The binder covers a surface of small ribosomal subunit protein bS6m, from Jaculus jaculus, where a helical face runs alongside β-strands and nonpolar side chains mingle with charged and polar ones. The binder is a 123-residue nanobody, numbered sequentially rather than by an antibody scheme. All structures and binding outcomes here are computed predictions, not measurements.

Target sequence: MPRYELALLLKAMQRPETVAALKRTVEALLDRGAIVRNLESLGERTLPYKISAHSQKHRRAGYFLVDFYAPTTMVDSILDHLSRDTDVVRPTVVKHPLTQEVKECDGIVPVPLQEKLYSTKRSKK

Starting binder: QVQLVESGGGLVQAGGSLRLSCAASGATSSLYGMTWFRQAPGKEREFVAAVWFEDGSTTYLPSVKGRFTISRDNAKNTVYLQMSSLKPEDTAVYYCGGGEGFTFLGPNSVDYWGQGTQVTVSS

Backbone model:
């Protein structure tokens, strides 16, 4: 199974709500056959621009990194599930940085607008 | 620092039950949660079940859901794994792990490990 990194932006919430959202995220990964290697909090950060998600604009988000193995066929399902979670501002999955070219160590920088890597987008209109 | 000690492993026939214990000592108030992992010979250590100390909720590996129950006794600083309907594929060394952040869920991210307890399920 390939190794991935999930960059997960959660809306700014109190600890109980953040824990609940992380629990749902871990369950979604496990249900799809993923093996979680690492979960790291990079803290709450101000985004370089407001991100619209679930009918709200977000200027701040909690930033989490999840290092995991998963079947390649399940990555889109993982992203689709996370995109439907109203507490998730943006999920992004890339191949793990230690095994691919990566955008330098600025991985704590907010996700670029409309990144296509491992997106849940199936087809253009 | 936190020390973790597992116990309760052993040999059991398929369909049987075991209860594993993980006793925590030291600076245990710093833990965000505790997780049971297992490692079969020649395989990577894998997640089995976790308890989240914030709200007491639990997360299970799908293949053990309904058969295994993780629980916590705060008074004894002990986490249990009640295993029932055991299968030969459950044979492994079981480890408990703990983390001072949300890191307690992955075998490469936990801060503290026990030494492991062997569970063997014979057919």
């Amino acid at each position: 199974m390939p190794r991935y990194e999930l960059a997960l932006l959660l809306k700014a919430m109190q600890r109980p709500e953040t824990v609940a959202a992380l629990k749902r995220t871990v369950e979604a990964l496990l249900d799809r056959g993923a093996i979680v290697r690492n979960l790291e909090s990079l803290g709450e950060r101000t985004l370089p621009y407001k991100i619209s998600a679930h009918s709200q604009k977000h200027r701040r988000a909690g930033y989490f990194l999840v290092d995991f193995y998963a079947p390649t066929t399940m990555v889109d399902s993982i992203l689709d599930h996370l995109s439907r979670d109203t507490d998730v501002v943006r999920p992004t999955v890339v191949k793990h940085p230690l095994t691919q070219e990566v955008k330098e160590c600025d991985g704590i920088v907010p996700v670029p607008l409309q990144e296509k890597l491992y997106s849940t987008k199936r087809s253009k209109k | 620092q936190v020390q973790l000690v597992e116990s309760g492993g052993g040999l059991v026939q398929a369909g049987g039950s075991l209860r594993l214990s993980c006793a925590a000592s030291g600076a245990t108030s710093s833990l965000y949660g505790m997780t049971w992992f297992r490692q079969a010979p020649g395989k990577e250590r894998e997640f089995v079940a976790a308890v989240w100390f914030e709200d007491g909720s639990t997360t299970y590996l799908p293949s053990v859901k309904g058969r295994f129950t993780i629980s916590r006794d705060n008074a004894k600083n002990t986490v249990y794994l009640q295993m029932s309907s055991l299968k030969p594929e459950d044979t492994a060394v079981y480890y408990c792990g703990g983390g001072e952040g949300f890191t307690f869920l992955g075998p490469n991210s936990v801060d503290y490990w026990g030494q492991g307890t062997q569970v063997t399920v014979s057919s």

At the start, binder residues Y32 and E54 meet target R15, while W52 and F102 cover target V19 and L22. Farther along the helix, binder T59 touches target E27, and F47 and P62 touch target L30. Binder residues 107 to 109, in CDR3, lie against R37 and N38 of a target strand. Each mutant is made from the best design so far, called the parent, and compared with it.

The mutant bearing Y32W and S109P is predicted to stick to the target far worse than the parent. In the parent, Y32 of CDR1 rests on target R15 and S109 hydrogen-bonds to target N38; the mutant has no reliable placement. Proline lacks a hydroxyl and constrains the backbone, which could disturb the strand contact, but the bulkier tryptophan may also contribute.

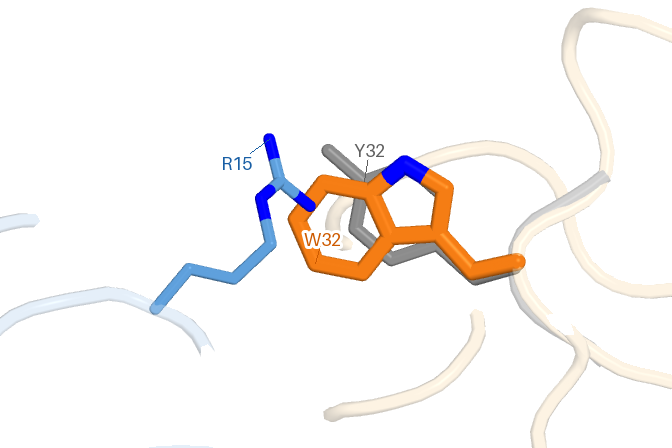
Y32W near target R15, overlaid on the parent's pose, with the old side chain gray, the new one orange and the target blue. Here and below, any dashes link polar atoms that lie close in one sampled model; the description keeps to bonds found in a majority of the models.

With E54D and S109T, modelled binding moves sharply downward. E54 of CDR2 normally touches target V19 and forms a salt bridge with target R15, but the mutant cannot be positioned with confidence. Both changes look conservative, yet aspartate shortens the reach of the charge, and threonine adds a methyl beside the hydroxyl that meets target N38. Either could spoil the fit.

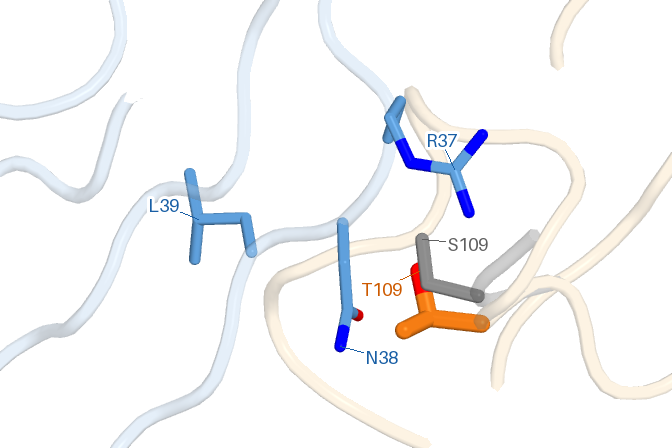
S109T beside target R37, N38 and L39, overlaid on the parent's pose.

Engineered into the parent, T59V and S109A greatly loosen predicted binding. Each change removes a hydroxyl, one from the CDR2 residue lying against target E27 and the other from the hydrogen-bond partner of target N38. No dependable complex emerges. Position 109 is common to all the mutants so far, which suggests that its serine matters, although it has not been changed alone.

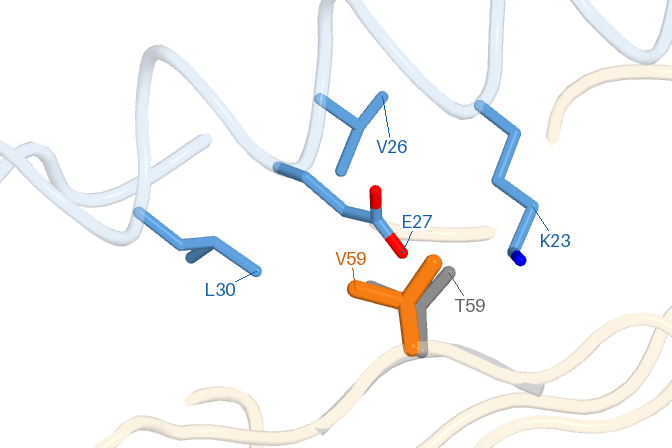
T59V among target K23, V26, E27 and L30, overlaid on the parent's pose.

The binder carrying E54R and T58K is expected to hold the target less well than the parent. Arginine replaces the salt bridge to target R15 with a close approach of like charges. K58 loses the backbone hydrogen bond that T58 makes to target K23 and only grazes target E27. New CDR3 contacts with target V26, N38 and L39 apparently do not make up the difference.

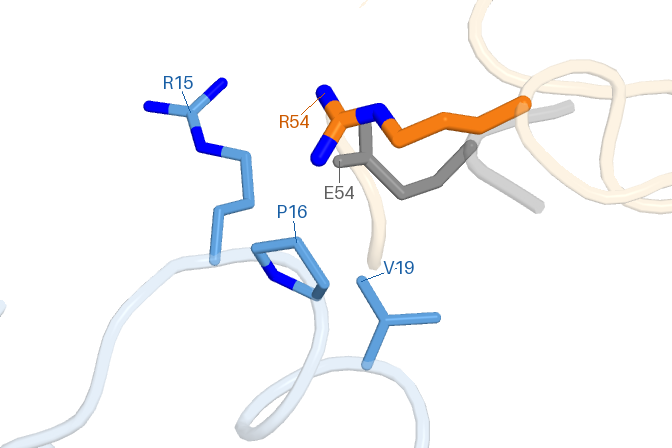
E54R with target R15, P16 and V19.

After W52L and F102L, computed binding moves neither appreciably up nor down. L52 keeps target V19 and K23, while L102 keeps target V19 and F64 and adds R15, but both lose target L22. Elsewhere, binder T59 gains a contact with target K23 and a hydrogen bond to E27, and binder T103 reaches target L39. These gains may offset the loss of the rings. The parent is retained.

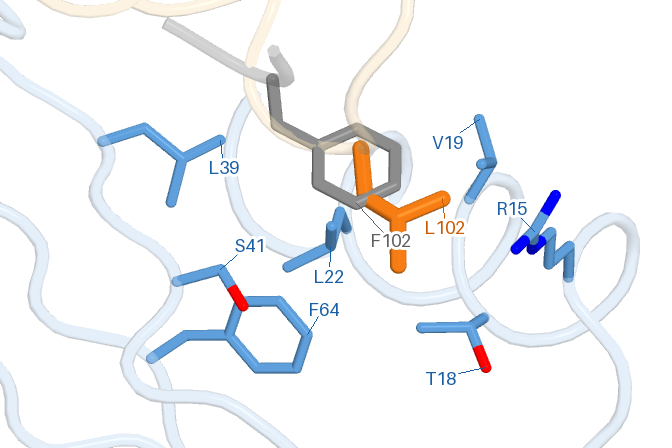
F102L with nearby target residues, including R15, V19, L22 and F64.

Introducing T58V and S109N weakens predicted binding. V58 loses the backbone hydrogen bond to target K23, although binder S57 now bonds to that lysine. N109 keeps a hydrogen bond to target N38 and adds one to the backbone of L39, so the contacts do not readily explain the decline. One clue is that the same backbone bond also disappears in the mutant containing T58K.

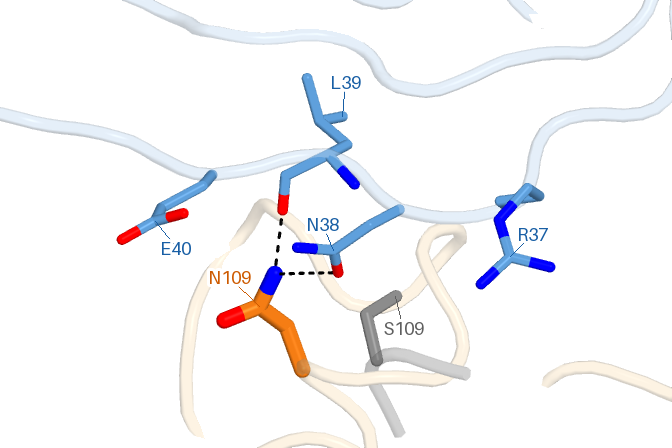
S109N alongside target R37, N38, L39 and E40.

The mutant with W52Q and G106Q is predicted to grip the target far less well than the parent. W52 spreads over target V19, L22 and K23, whereas G106 only skims target V36, R37 and N38. With both replaced, the binder has no convincing pose. Glutamine offers less nonpolar surface than tryptophan and needs more room than glycine, and this pair cannot separate the two effects.

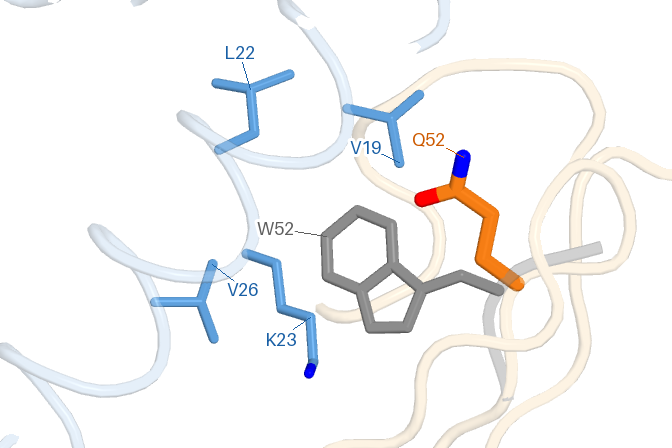
W52Q near target V19, L22, K23 and V26, overlaid on the parent's pose.

Per the model, binding falls steeply after E54D and G106I. Again the placement is too uncertain to give new contacts. The shorter acid may reach target R15 poorly, and a branched side chain at binder position 106 may crowd the target strand or prevent a loop shape that glycine allows.

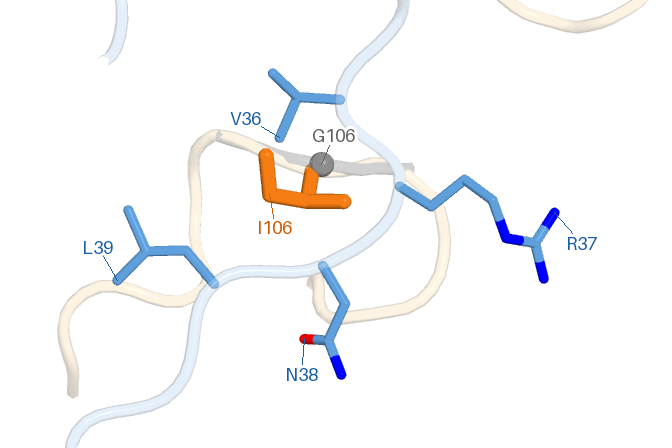
G106I beside target V36, R37, N38 and L39, overlaid on the parent's pose.

Built into the parent, T28I and L105Y tighten predicted binding. L105 of CDR3 only brushes target V26 and L39, but the larger tyrosine settles against V26. Binder T103 now lies on target L39 and hydrogen-bonds to its backbone, and binder P62 reaches target D31, while W52 loses target K23. Position 28 in CDR1 makes no lasting contact in either form, so tyrosine is the likelier cause, though it is not tested alone. Both changes pass into the new parent.

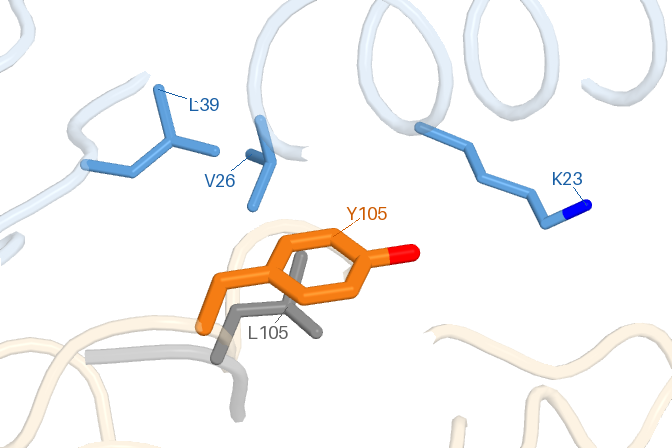
L105Y with target K23, V26 and L39, the old binder overlaid on the new pose.

The binder bearing M34V and T59L is predicted to stick better than this parent. T59 touches only target E27, whereas leucine spans K23, E27 and L30 on successive helical turns. Leucine plausibly suits this patch because even lysine and glutamate have nonpolar stems. Binder K65 gains a salt bridge to target E27 and W52 regains target K23, although T103, N108 and S109 lose hydrogen bonds to the target strand. Residue 34 has no steady target contact but could act indirectly. Both changes are carried forward.

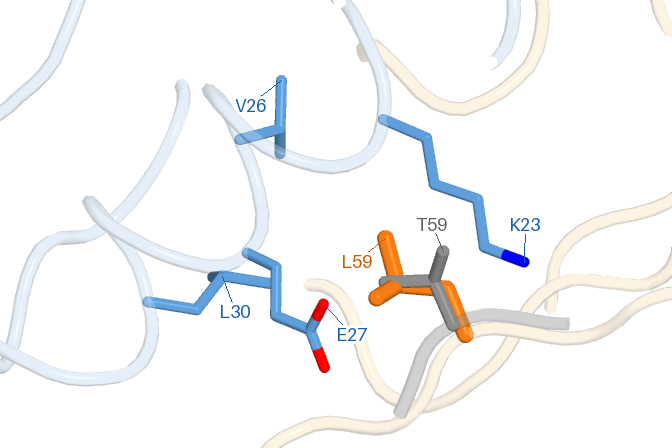
T59L among target K23, V26, E27 and L30.

Modelled binding moves far downward with T58D and Y105F. The contacts offer little explanation: D58 keeps the backbone hydrogen bond to target K23, F105 lies on target V26 and L39 as Y105 now does, and L59 even adds target V26. The cost may come from the new negative charge or from the missing tyrosine hydroxyl.

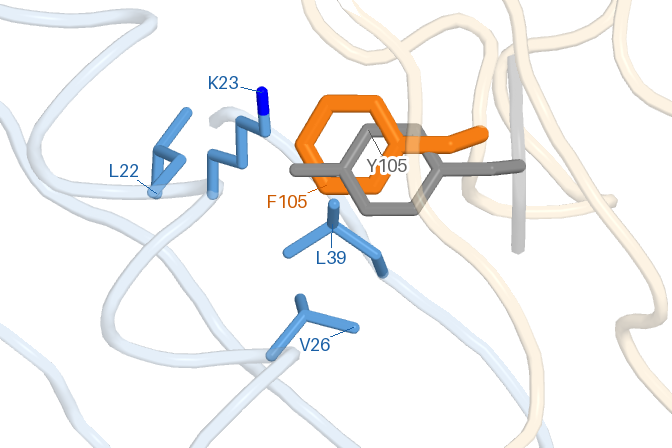
Y105F with target L22, K23, V26 and L39.

Placed in the parent, L59T and Y105F greatly weaken predicted binding. Restoring threonine shrinks the contact at position 59 to target E27 alone, and binder K65 loses its salt bridge to that residue. F105 stays on target V26 but trades L39 for K23. The result fits a useful role for leucine, though the change at 105 may share the blame.

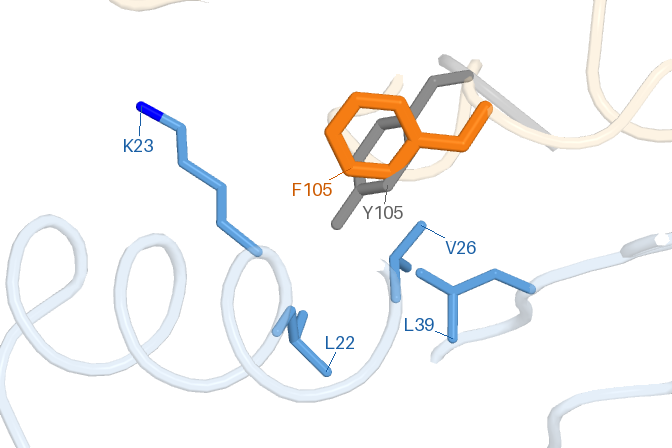
Y105F in the mutant that also carries L59T, near target L22, K23, V26 and L39.

The mutant carrying Y105F and N108S is expected to bind far worse than the parent. F105 retains target V26 and L39, and S108 stays against target N38 while adding hydrogen bonds to it. Binder Y32 also bonds to target R15, and L59 reaches target V26, so the contacts do not account for the drop. Y105F has now fared badly with three different partners, which suggests that the hydroxyl matters even without an evident hydrogen bond to the target.

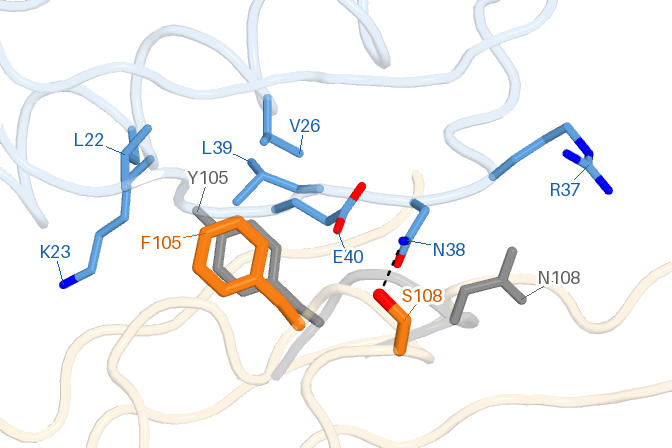
Y105F and N108S with target residues including V26, R37, N38 and L39.

After W52Q and E100K, computed binding moves upward. W52 by now rests only on target K23, and its replacement scarcely touches V19. Residue 100 in CDR3 has no steady target contact with either charge. Elsewhere, N108 recovers its backbone pairing with target R37, S109 again bonds to target N38, and L59 adds target V26, while Y105 loses target L39. The changes may let the binder seat differently, but neither can be credited alone. This mutant becomes the parent, and its tolerance of W52Q casts suspicion on G106Q in the earlier pairing, albeit in a different background.

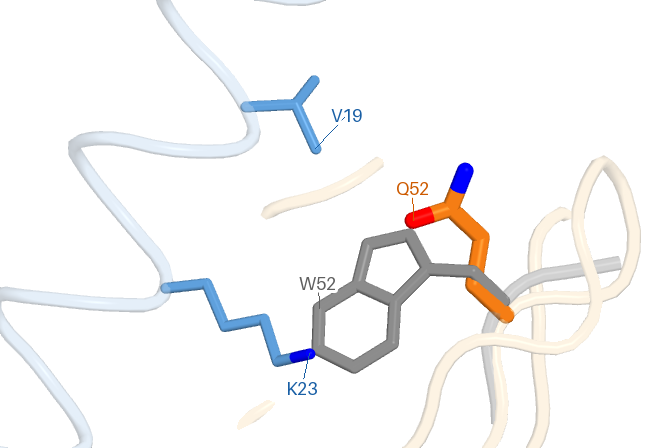
W52Q near target V19 and K23.

Engineered into this parent, F102A and G106N severely loosen predicted binding. No trustworthy pose remains. Alanine removes the ring that covers target V19, L22 and F64, probably leaving that nonpolar patch unfilled. Asparagine puts a side chain where glycine skims the target strand, as glutamine and isoleucine do in earlier mutants with the same result.

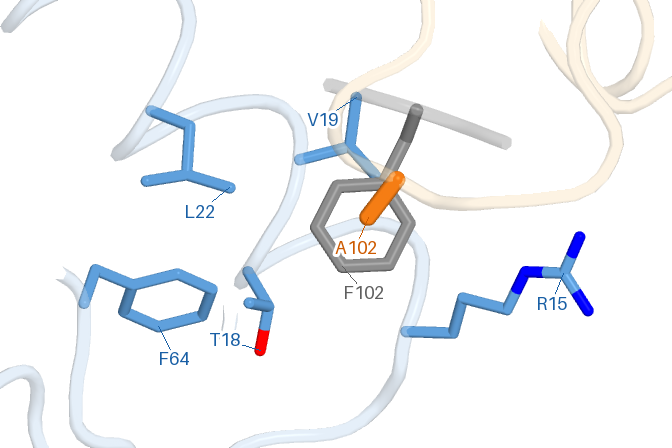
F102A with target R15, T18, V19, L22 and F64.

The binder with S57R and L59F is predicted to hold the target far more weakly than the parent. In the parent, S57 lightly touches target K23 and L59 fits among target K23, V26, E27 and L30; the mutant cannot be placed reliably. Arginine may be repelled by the lysine, and a rigid phenyl ring may be too large for the leucine's site.

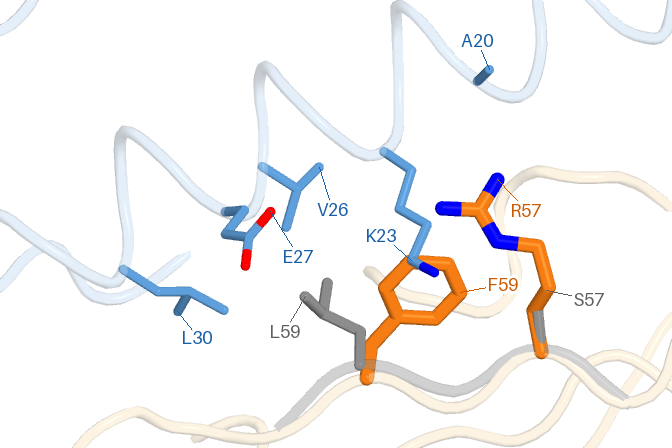
L59F and S57R near target K23, V26, E27 and L30, overlaid on the parent's pose.

Per the model, binding drops sharply with S57R and L59E. This complex is also too uncertain to inspect. Glutamate would bring a negative charge beside target E27 and against nonpolar V26 and L30, an unpromising substitute for leucine. Because S57R is shared with the preceding mutant, however, it could underlie both results.

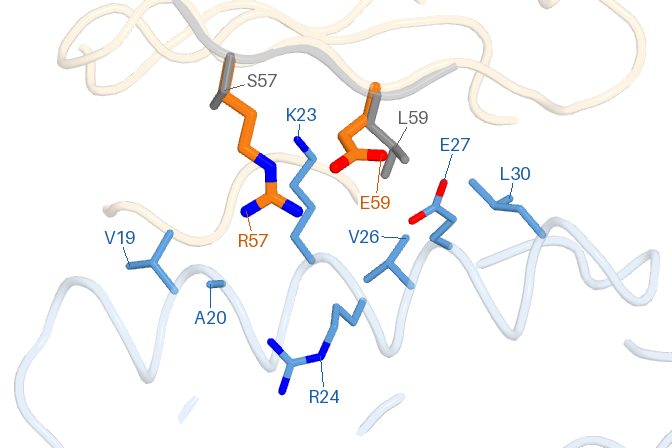
L59E and S57R near target residues including K23, R24, E27 and L30, overlaid on the parent's pose.

The best design is the parent carrying T28I, M34V, W52Q, T59L, E100K and L105Y. It is predicted to bind far better than the starting binder, and its interface is modelled with confidence.

Final binder: QVQLVESGGGLVQAGGSLRLSCAASGAISSLYGVTWFRQAPGKEREFVAAVQFEDGSTLYLPSVKGRFTISRDNAKNTVYLQMSSLKPEDTAVYYCGGGKGFTFYGPNSVDYWGQGTQVTVSS

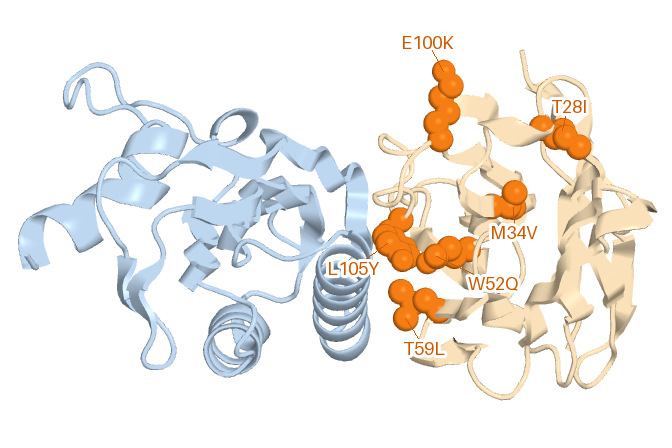
The whole final complex, with the target pale blue, the binder pale orange and the side chains that differ from the start shown as orange spheres.

Against this target, the predictions favor a binder that covers the helical face with nonpolar side chains and meets the neighboring strand with hydrogen bonds. The nonpolar cover comes from leucine at binder position 59, across target K23, V26, E27 and L30; tyrosine at 105, on target V26; and a large hydrophobic residue at 102, where phenylalanine covers target V19, L22 and F64 and leucine appears tolerable. Framework residues extend the footprint, with F47 and P62 on target L30, and E44 touching target Y69 and forming a salt bridge with R37.

Along the strand, the favored arrangement keeps glycine at binder position 106, T103 against target L39, P107 against target R37, the N108 backbone paired with that of R37, and serine at 109 bonded to target N38 and the L39 backbone. Threonine is preferred at 58, whose backbone bonds to target K23, while position 52 need not be aromatic. The predictions disfavor phenylalanine at 105, any side chain at 106, alanine at 102, replacement of L59 or S109, and positive charges close to target R15 or K23. Because every mutant carries two changes, these preferences are inferences, strongest where the same position gives the same outcome with different partners.